# Editing a minibinder against a bacterial alpha-macroglobulin receptor-binding domain-containing protein

A phenylalanine, set among glycine-rich loops and charged side chains, marks this site on a bacterial alpha-macroglobulin receptor-binding domain-containing protein. The starting design, a 67-residue minibinder, laid two helices across it.

Target sequence: MIGVKIISGGQTGVDRAALDAALKHGIKCGGWCPAGRLDEFGTIPDRYPVKELEQGSFAERTLQNVKDSDGTAIIYFDKLRGGTEQTVRFCIEQKRPHKLINAAEISVEQAAQLVAEFVREGKISTLNVAGPRQSEWPQGFAYAFRALDISLSRLKL

Starting binder: MSLKEIFKRILTRRFIELQDELQELEFEVLDEYKENGGDDEKEIEEFKKEFNKFKVKLKKEVLKFVK

Folding the sequences together gives this model.
């Protein structure tokens, strides 16, 4: 059993890939999602064990996931923008460990190694995963899912 | 697909985009404050709190249409 828990905001794209990877490996997952379980295409499916942050803004949901984790892996393509850039800024402001993984510069295998190292070296028990929505980076789900699938396999305790 | 279903789908997507833009606006204001030598932490926190109230009120109003 892997000792790490994966959390995300439950959004499409990278967030969703992280939850799917966790579910595949039978590890704990969760996180805060917006009220209404909103994602860009409608509603986050019930199978994902995210909880609604009823009284906060979308930004507060993002911040809460950063604060509830021991570190945040940010998986993106080329340039930081939107909610992904906001996550990085929150990590810096909160002085929380974070790892930037630019898919434009590194392979899925390299990304997987970096995530595994980040978790091991940081002794991370709860890993927050952030990145673009499906519409912002169509290939992001596949990249993040595969990187995390490999990372979680490597992190077996 | 009914008009209501189309409206909810488009509104949900557009609202998520708007939330990103509102947070970017907050950051832009704070960045400009710092570029002009601003460093009053109490003033920064008061602004963040007031702007957050606006973001939350807007979210609540939009949710009435999509829930």
């Amino acid at each position: 059993m892997i000792g790490v828990k994966i959390i995300s905001g439950g959004q499409t794209g990278v967030d969703r890939a992280a939850l799917d990877a966790a579910l595949k490996h039978g590890i704990k997952c969760g996180g805060w999602c917006p009220a209404g379980r909103l994602d860009e295409f409608g509603t986050i499916p019930d199978r994902y064990p995210v909880k609604e942050l009823e009284q906060g803004s979308f930004a507060e949901r993002t911040l809460q996931n950063v604060k509830d984790s021991d570190g945040t892996a940010i998986i993106y393509f080329d340039k930081l923008r939107g909610g992904t850039e906001q996550t990085v800024r929150f990590c810096i402001e909160q002085k929380r460990p974070h790892k930037l993984i630019n898919a434009a510069e590194i392979s899925v295998e390299q990304a997987a190694q970096l995530v595994a190292e980040f978790v091991r070296e940081g002794k991370i028990s709860t890993l927050n995963v952030a990145g673009p929505r499906q519409s912002e980076w169509p290939q992001g789900f596949a990249y993040a899912f595969r990187a995390l699938d490999i990372s979680l396999s490597r992190l077996k305790l | 697909m009914s008009l209501k279903e189309i409206f909810k789908r488009i509104l949900t997507r557009r609202f998520i985009e708007l939330q990103d833009e509102l947070q970017e606006l907050e950051f832009e204001v704070l960045d400009e404050y710092k570029e002009n030598g601003g460093d009053d932490e109490k003033e920064i926190e008061e602004f963040k709190k007031e702007f957050n109230k606006f973001k939350v009120k807007l979210k609540k109003e939009v949710l009435k249409f999509v829930k």

All structures and outcomes here were computed, and none was verified by measurement. Each variant was made from and compared with the reference, the best design up to that point.

## Variant 1: D20E

In the binder's first helix, Asp20 made a salt bridge with target Arg133 and a backbone hydrogen bond to Gln86, near the like-charged Glu136. After D20E, the binder was predicted to bind more tightly. Glutamate kept those contacts and also reached target Gly82 and Gly83, suggesting that its extra length improved the fit. The edit was carried forward.

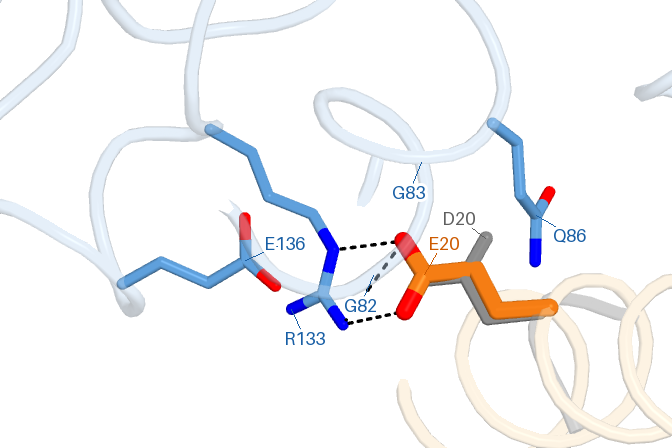
D20E beside target Gly82, Gly83, Gln86, Arg133 and Glu136, with the old side chain gray, the new orange and target residues blue. The close-ups each come from a single predicted structure, whose polar contacts are dashed; the text counts only contacts that most of the models share.

## Variant 2: E24L and K55S

Binder Glu24 hydrogen-bonded to target Gln86 near Glu85, while the second helix's Lys55 rested against target Ser57. The predicted consequence of E24L with K55S was greatly weakened binding. No reliable complex emerged, and neither edit could be singled out.

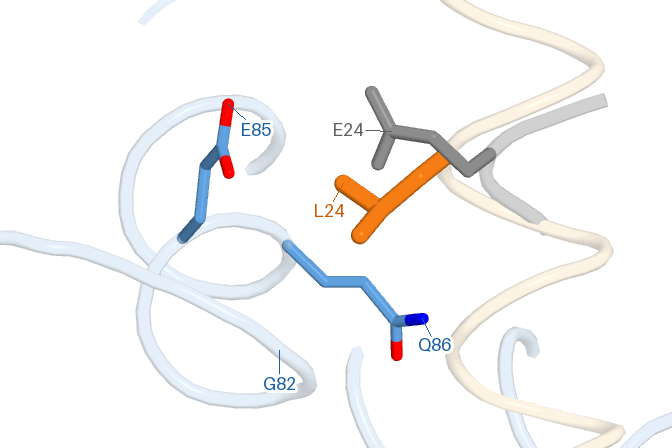
E24L beside target Gly82, Glu85 and Gln86.

## Variant 3: E20K

E20K reversed the charge of the glutamate paired with target Arg133. With this edit, the expected result was a large loss of binding. The binder could not be placed with confidence, plausibly because lysine turned attraction to the arginine into repulsion.

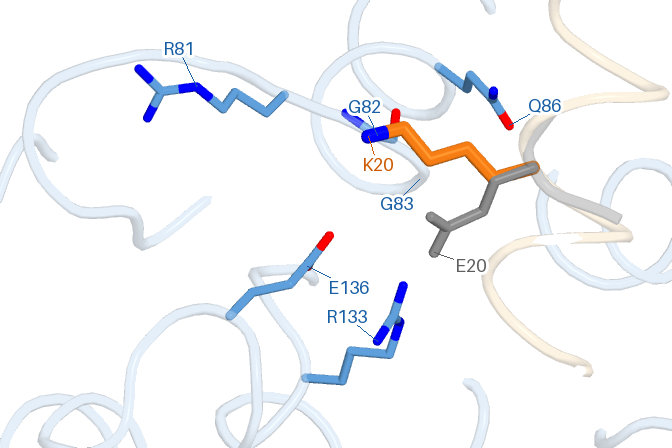
E20K, overlaid on the reference pose, near target Gly83, Arg133 and Glu136.

## Variant 4: E17D and Q23E

On the first helix, Glu17 grazed target Arg133, and Gln23 lay against target Ala59 and Gln86. With E17D and Q23E, modelled binding improved, and both edits were kept.

Asp17 formed a salt bridge with target Arg133, while Glu23 met target Gly82 and hydrogen-bonded to Gln86. Binder Glu20 and Glu24 lost their bonds to that glutamine, but Glu20 gained one to the target's Gly83 backbone, and binder Glu21 paired with target Arg81. This rearranged polar network probably explained the gain, although neither edit was tested alone.

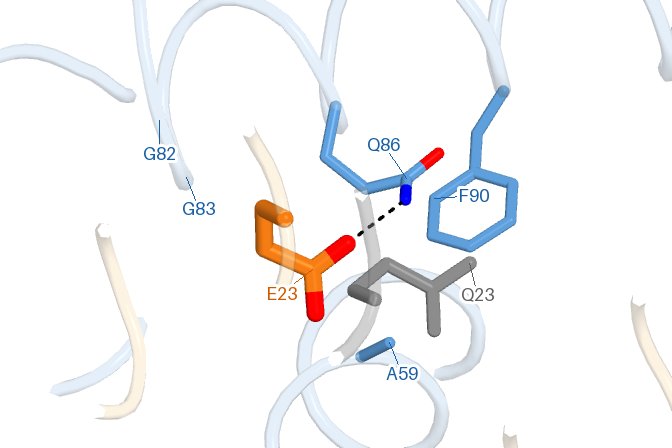
Q23E beside target Ala59, Gly82 and Gln86.

## Variant 5: E21L

E21L replaced the first-helix glutamate paired with target Arg81. Predicted affinity was reduced. Leucine found no steady partner, and binder Glu20 and Glu23 also lost contacts, so the salt bridge may have steadied this stretch of helix.

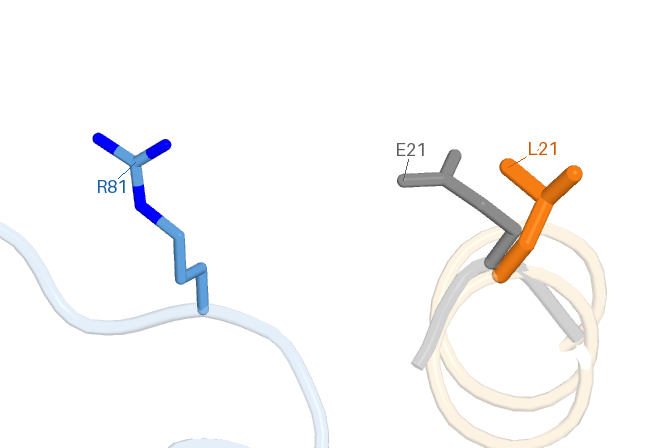
E21L beside target Arg81.

## Variant 6: R13Y and N52D

The first helix's Arg13 brushed target Glu40, and the second helix's Asn52 hydrogen-bonded to target Ser57 and Glu60. The sequence containing R13Y and N52D was predicted to bind far more loosely, with no dependable pose. Removing a positive charge near one target glutamate and adding a negative charge near another could both have contributed.

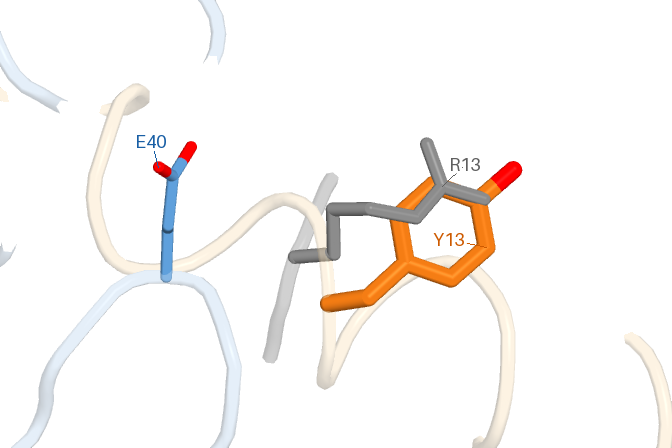
R13Y, overlaid on the reference pose, near target Glu40.

## Variant 7: I16S

Ile16, on the first helix, nestled against target Glu40, Phe58 and Arg133. After I16S, the binder was expected to bind much more loosely. Its placement became uncertain, probably because small, polar serine could not replace the nonpolar packing against the phenylalanine.

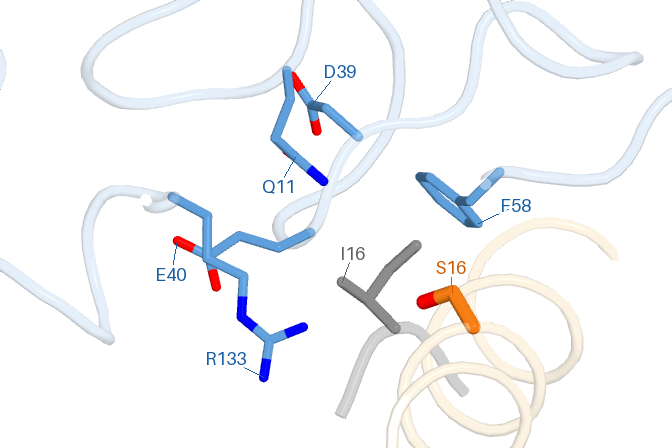
I16S beside target Glu40, Phe58 and Arg133.

## Variant 8: F27S

Farther along that helix, Phe27 covered target Gly82, Glu85, Gln86 and Arg89. The computed consequence of F27S was severely weakened binding. Serine scarcely reached target Arg89, and binder Glu20 and Glu21 lost contacts too, suggesting that the ring helped seat the helix.

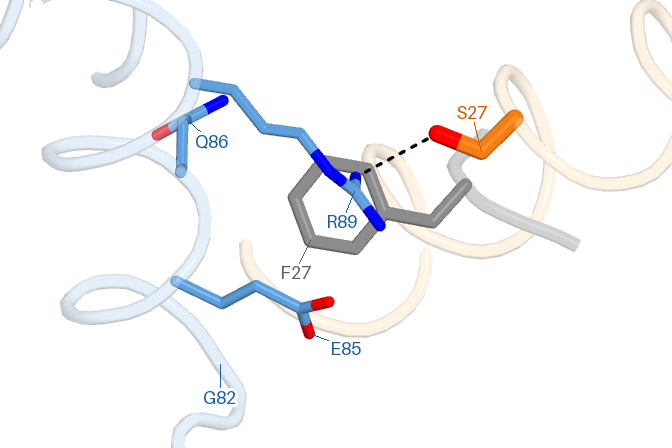
F27S beside target Gly82, Glu85, Gln86 and Arg89.

## Variant 9: E20I and V56L

Binder Glu20 touched target Gly82 and Glu136 and bonded to the Gly83 backbone; the second helix's Val56 lay against target Gly56 and Ser57. With E20I and V56L, the predicted result was a large loss of binding. No trustworthy pose remained. Isoleucine lacked the hydrogen-bonding carboxylate and leucine may have crowded the target loop, but their effects were not separated.

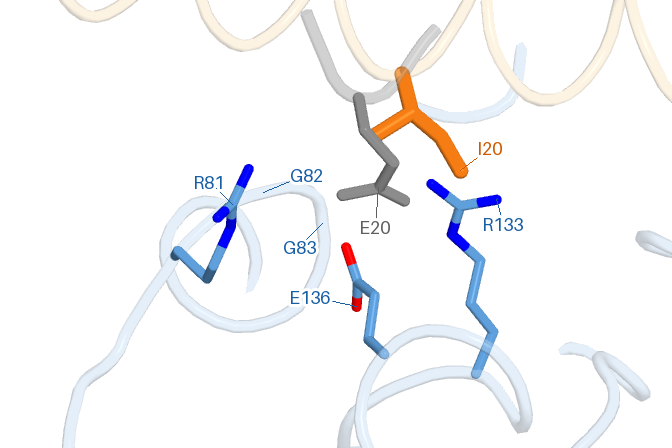
E20I beside target Gly82, Gly83, Arg133 and Glu136.

## Variant 10: I16N and N52H

Binder Ile16 packed against target Glu40, Phe58 and Arg133, while Asn52 bonded to target Ser57 and Glu60. Under I16N and N52H, modelled binding suffered badly, leaving the complex poorly defined. A polar residue at position 16 may again have spoiled the packing, though the bulkier histidine could also have interfered.

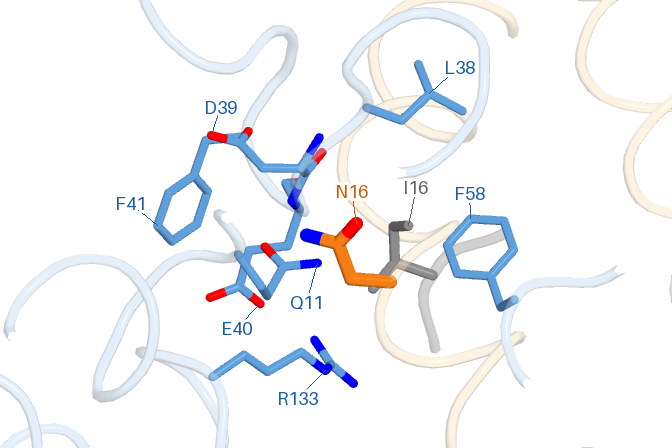
I16N, overlaid on the reference pose, near target Glu40, Phe58 and Arg133.

## Variant 11: I16V and E24D

I16V shortened the isoleucine beside target Phe58, and E24D shortened a glutamate that touched target Arg81 and hydrogen-bonded to the Gly82 backbone. Predicted affinity was sharply reduced, and no convincing pose was found. Aspartate may have fallen short of that backbone, but this pair alone could not assign the loss.

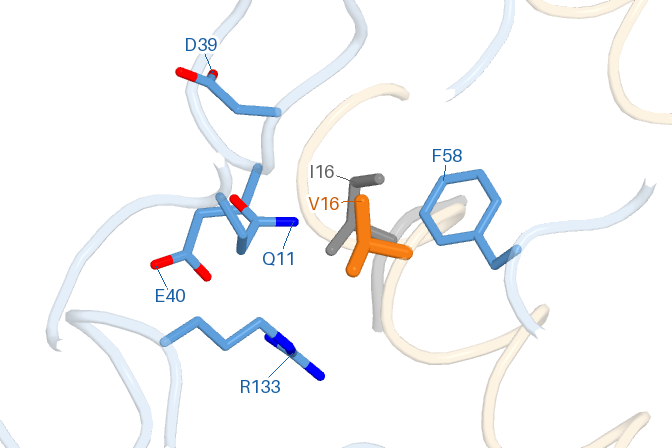
I16V beside target Glu40, Phe58 and Arg133.

## Variant 12: K55L

Binder Lys55 only skimmed target Ser57 and Ala59. The sequence containing K55L was computed to bind far more loosely. Leucine still skimmed Ser57, while the binder's Glu20, Glu23 and Glu24 lost packing across on the first helix. The local contacts did not explain so large an effect.

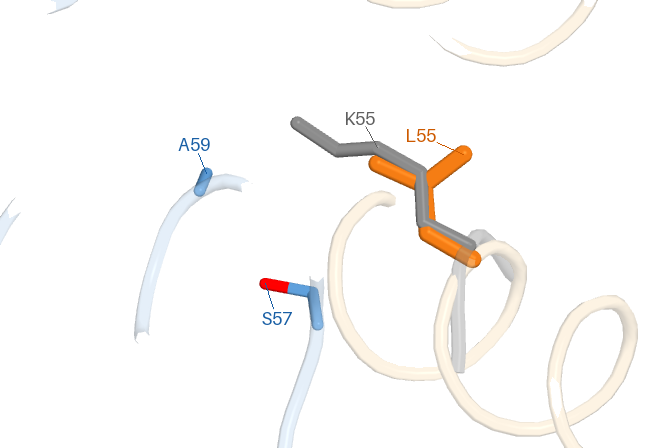
K55L beside target Ser57 and Ala59.

## Variant 13: F27Y and K67L

Binder Phe27 lay across target Gly82, Glu85, Gln86 and Arg89, and the terminal Lys67 lightly touched target Gly36 and Glu54. After F27Y and K67L, the binder was predicted to bind much more loosely.

Tyr27 hydrogen-bonded to target Gln86 and Glu93, Leu67 met target Gly36, and binder Glu24 paired with target Arg89. However, the ring left target Gly82 and Glu85, and binder Glu21 lost its salt bridge. The new bonds may have come at the expense of the overall fit, with neither edit individually to blame on this evidence.

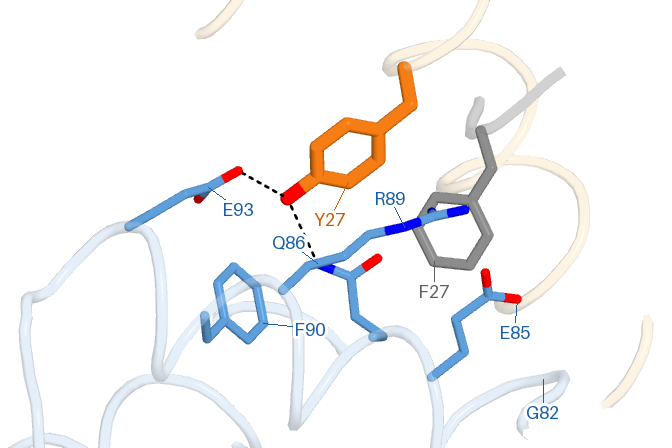
F27Y beside target Gln86, Arg89 and Glu93.

## Variant 14: R13A and E20K

Binder Arg13 grazed target Glu40, and Glu20 bonded to the target's Gly83 backbone. The expected consequence of R13A with E20K was greatly weakened binding, without a reliable pose. E20K had done similar damage alone, so the pair revealed little about alanine.

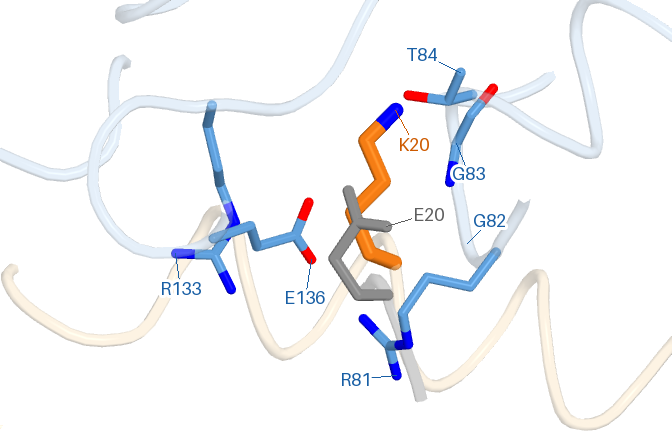
E20K, overlaid on the reference pose, near target Gly83, Arg133 and Glu136.

## Variant 15: R13K

R13K exchanged the arginine that barely reached target Glu40 for another positive residue. The predicted result was an improvement in binding, and the edit was kept. Lysine settled against Glu40 despite the target's nearby Arg133, perhaps because its smaller charged group fitted more easily.

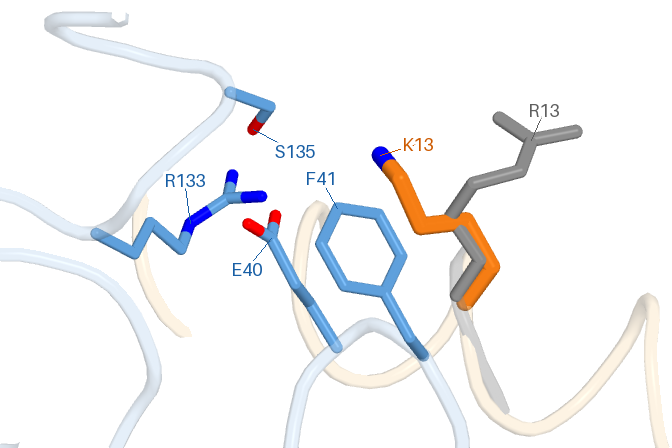
R13K beside target Glu40, Phe41 and Arg133.

## Variant 16: I16V and K59G

Binder Ile16 touched target Asp39, Glu40, Phe58 and Arg133. The second helix's Lys59 touched target Phe58 and hydrogen-bonded to the backbones of Glu54 and Gly56. With I16V and K59G, modelled binding improved, and both edits were kept.

Valine retained its predecessor's partners except Asp39, while glycine made no steady contact. Binder Lys13, Lys55 and Lys60 gained contacts with target Phe41, Ser57 and Gln55, respectively, although binder Glu20 and Val66 lost some packing. The helices may have resettled favorably, but neither edit could take sole credit. Valine's acceptability here pointed toward E24D as the likelier problem in variant 11.

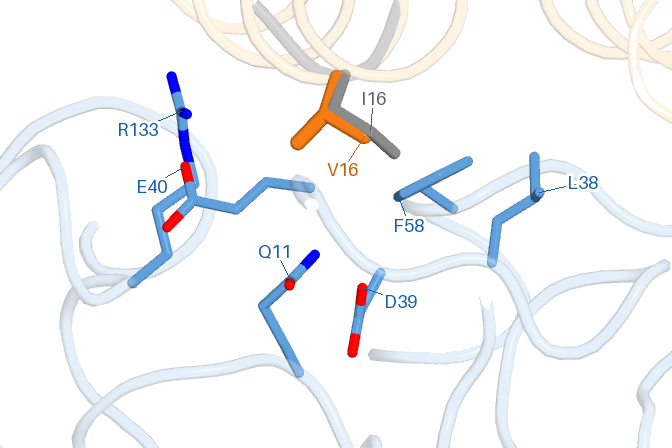
I16V beside target Asp39, Glu40, Phe58 and Arg133.

## The final design and what the target wants

Variant 16 was the best overall, predicted to bind far better than the start. It carried R13K, I16V, E17D, D20E, Q23E and K59G.

Final binder: MSLKEIFKRILTKRFVDLQEELEELEFEVLDEYKENGGDDEKEIEEFKKEFNKFKVKLGKEVLKFVK

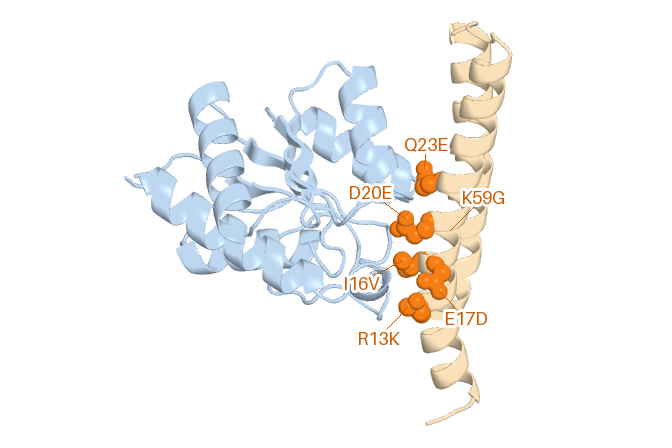
The final complex, with the target pale blue, the binder pale orange and side chains differing from the start as orange spheres.

The predictions favored an acidic first helix, with Asp17 and Glu20 facing target Arg133, and Glu23 and Glu24 reaching target Gln86 and Gly82. Nonpolar packing flanked these acids: valine or isoleucine at position 16 against target Phe58, and phenylalanine at 27 against target Gln86 and Arg89. Lysine was preferred at binder positions 13 and 55, and glutamate over leucine at 21. On the second helix, Asn52 and Val56 remained in contact around target Ser57, though neither was edited alone.

The predictions disfavored a positive charge at position 20, serine at 16 or 27, and leucine at 55. Paired edits also suggested, less certainly, avoiding tyrosine at 27 and any shortening or neutralizing of Glu24.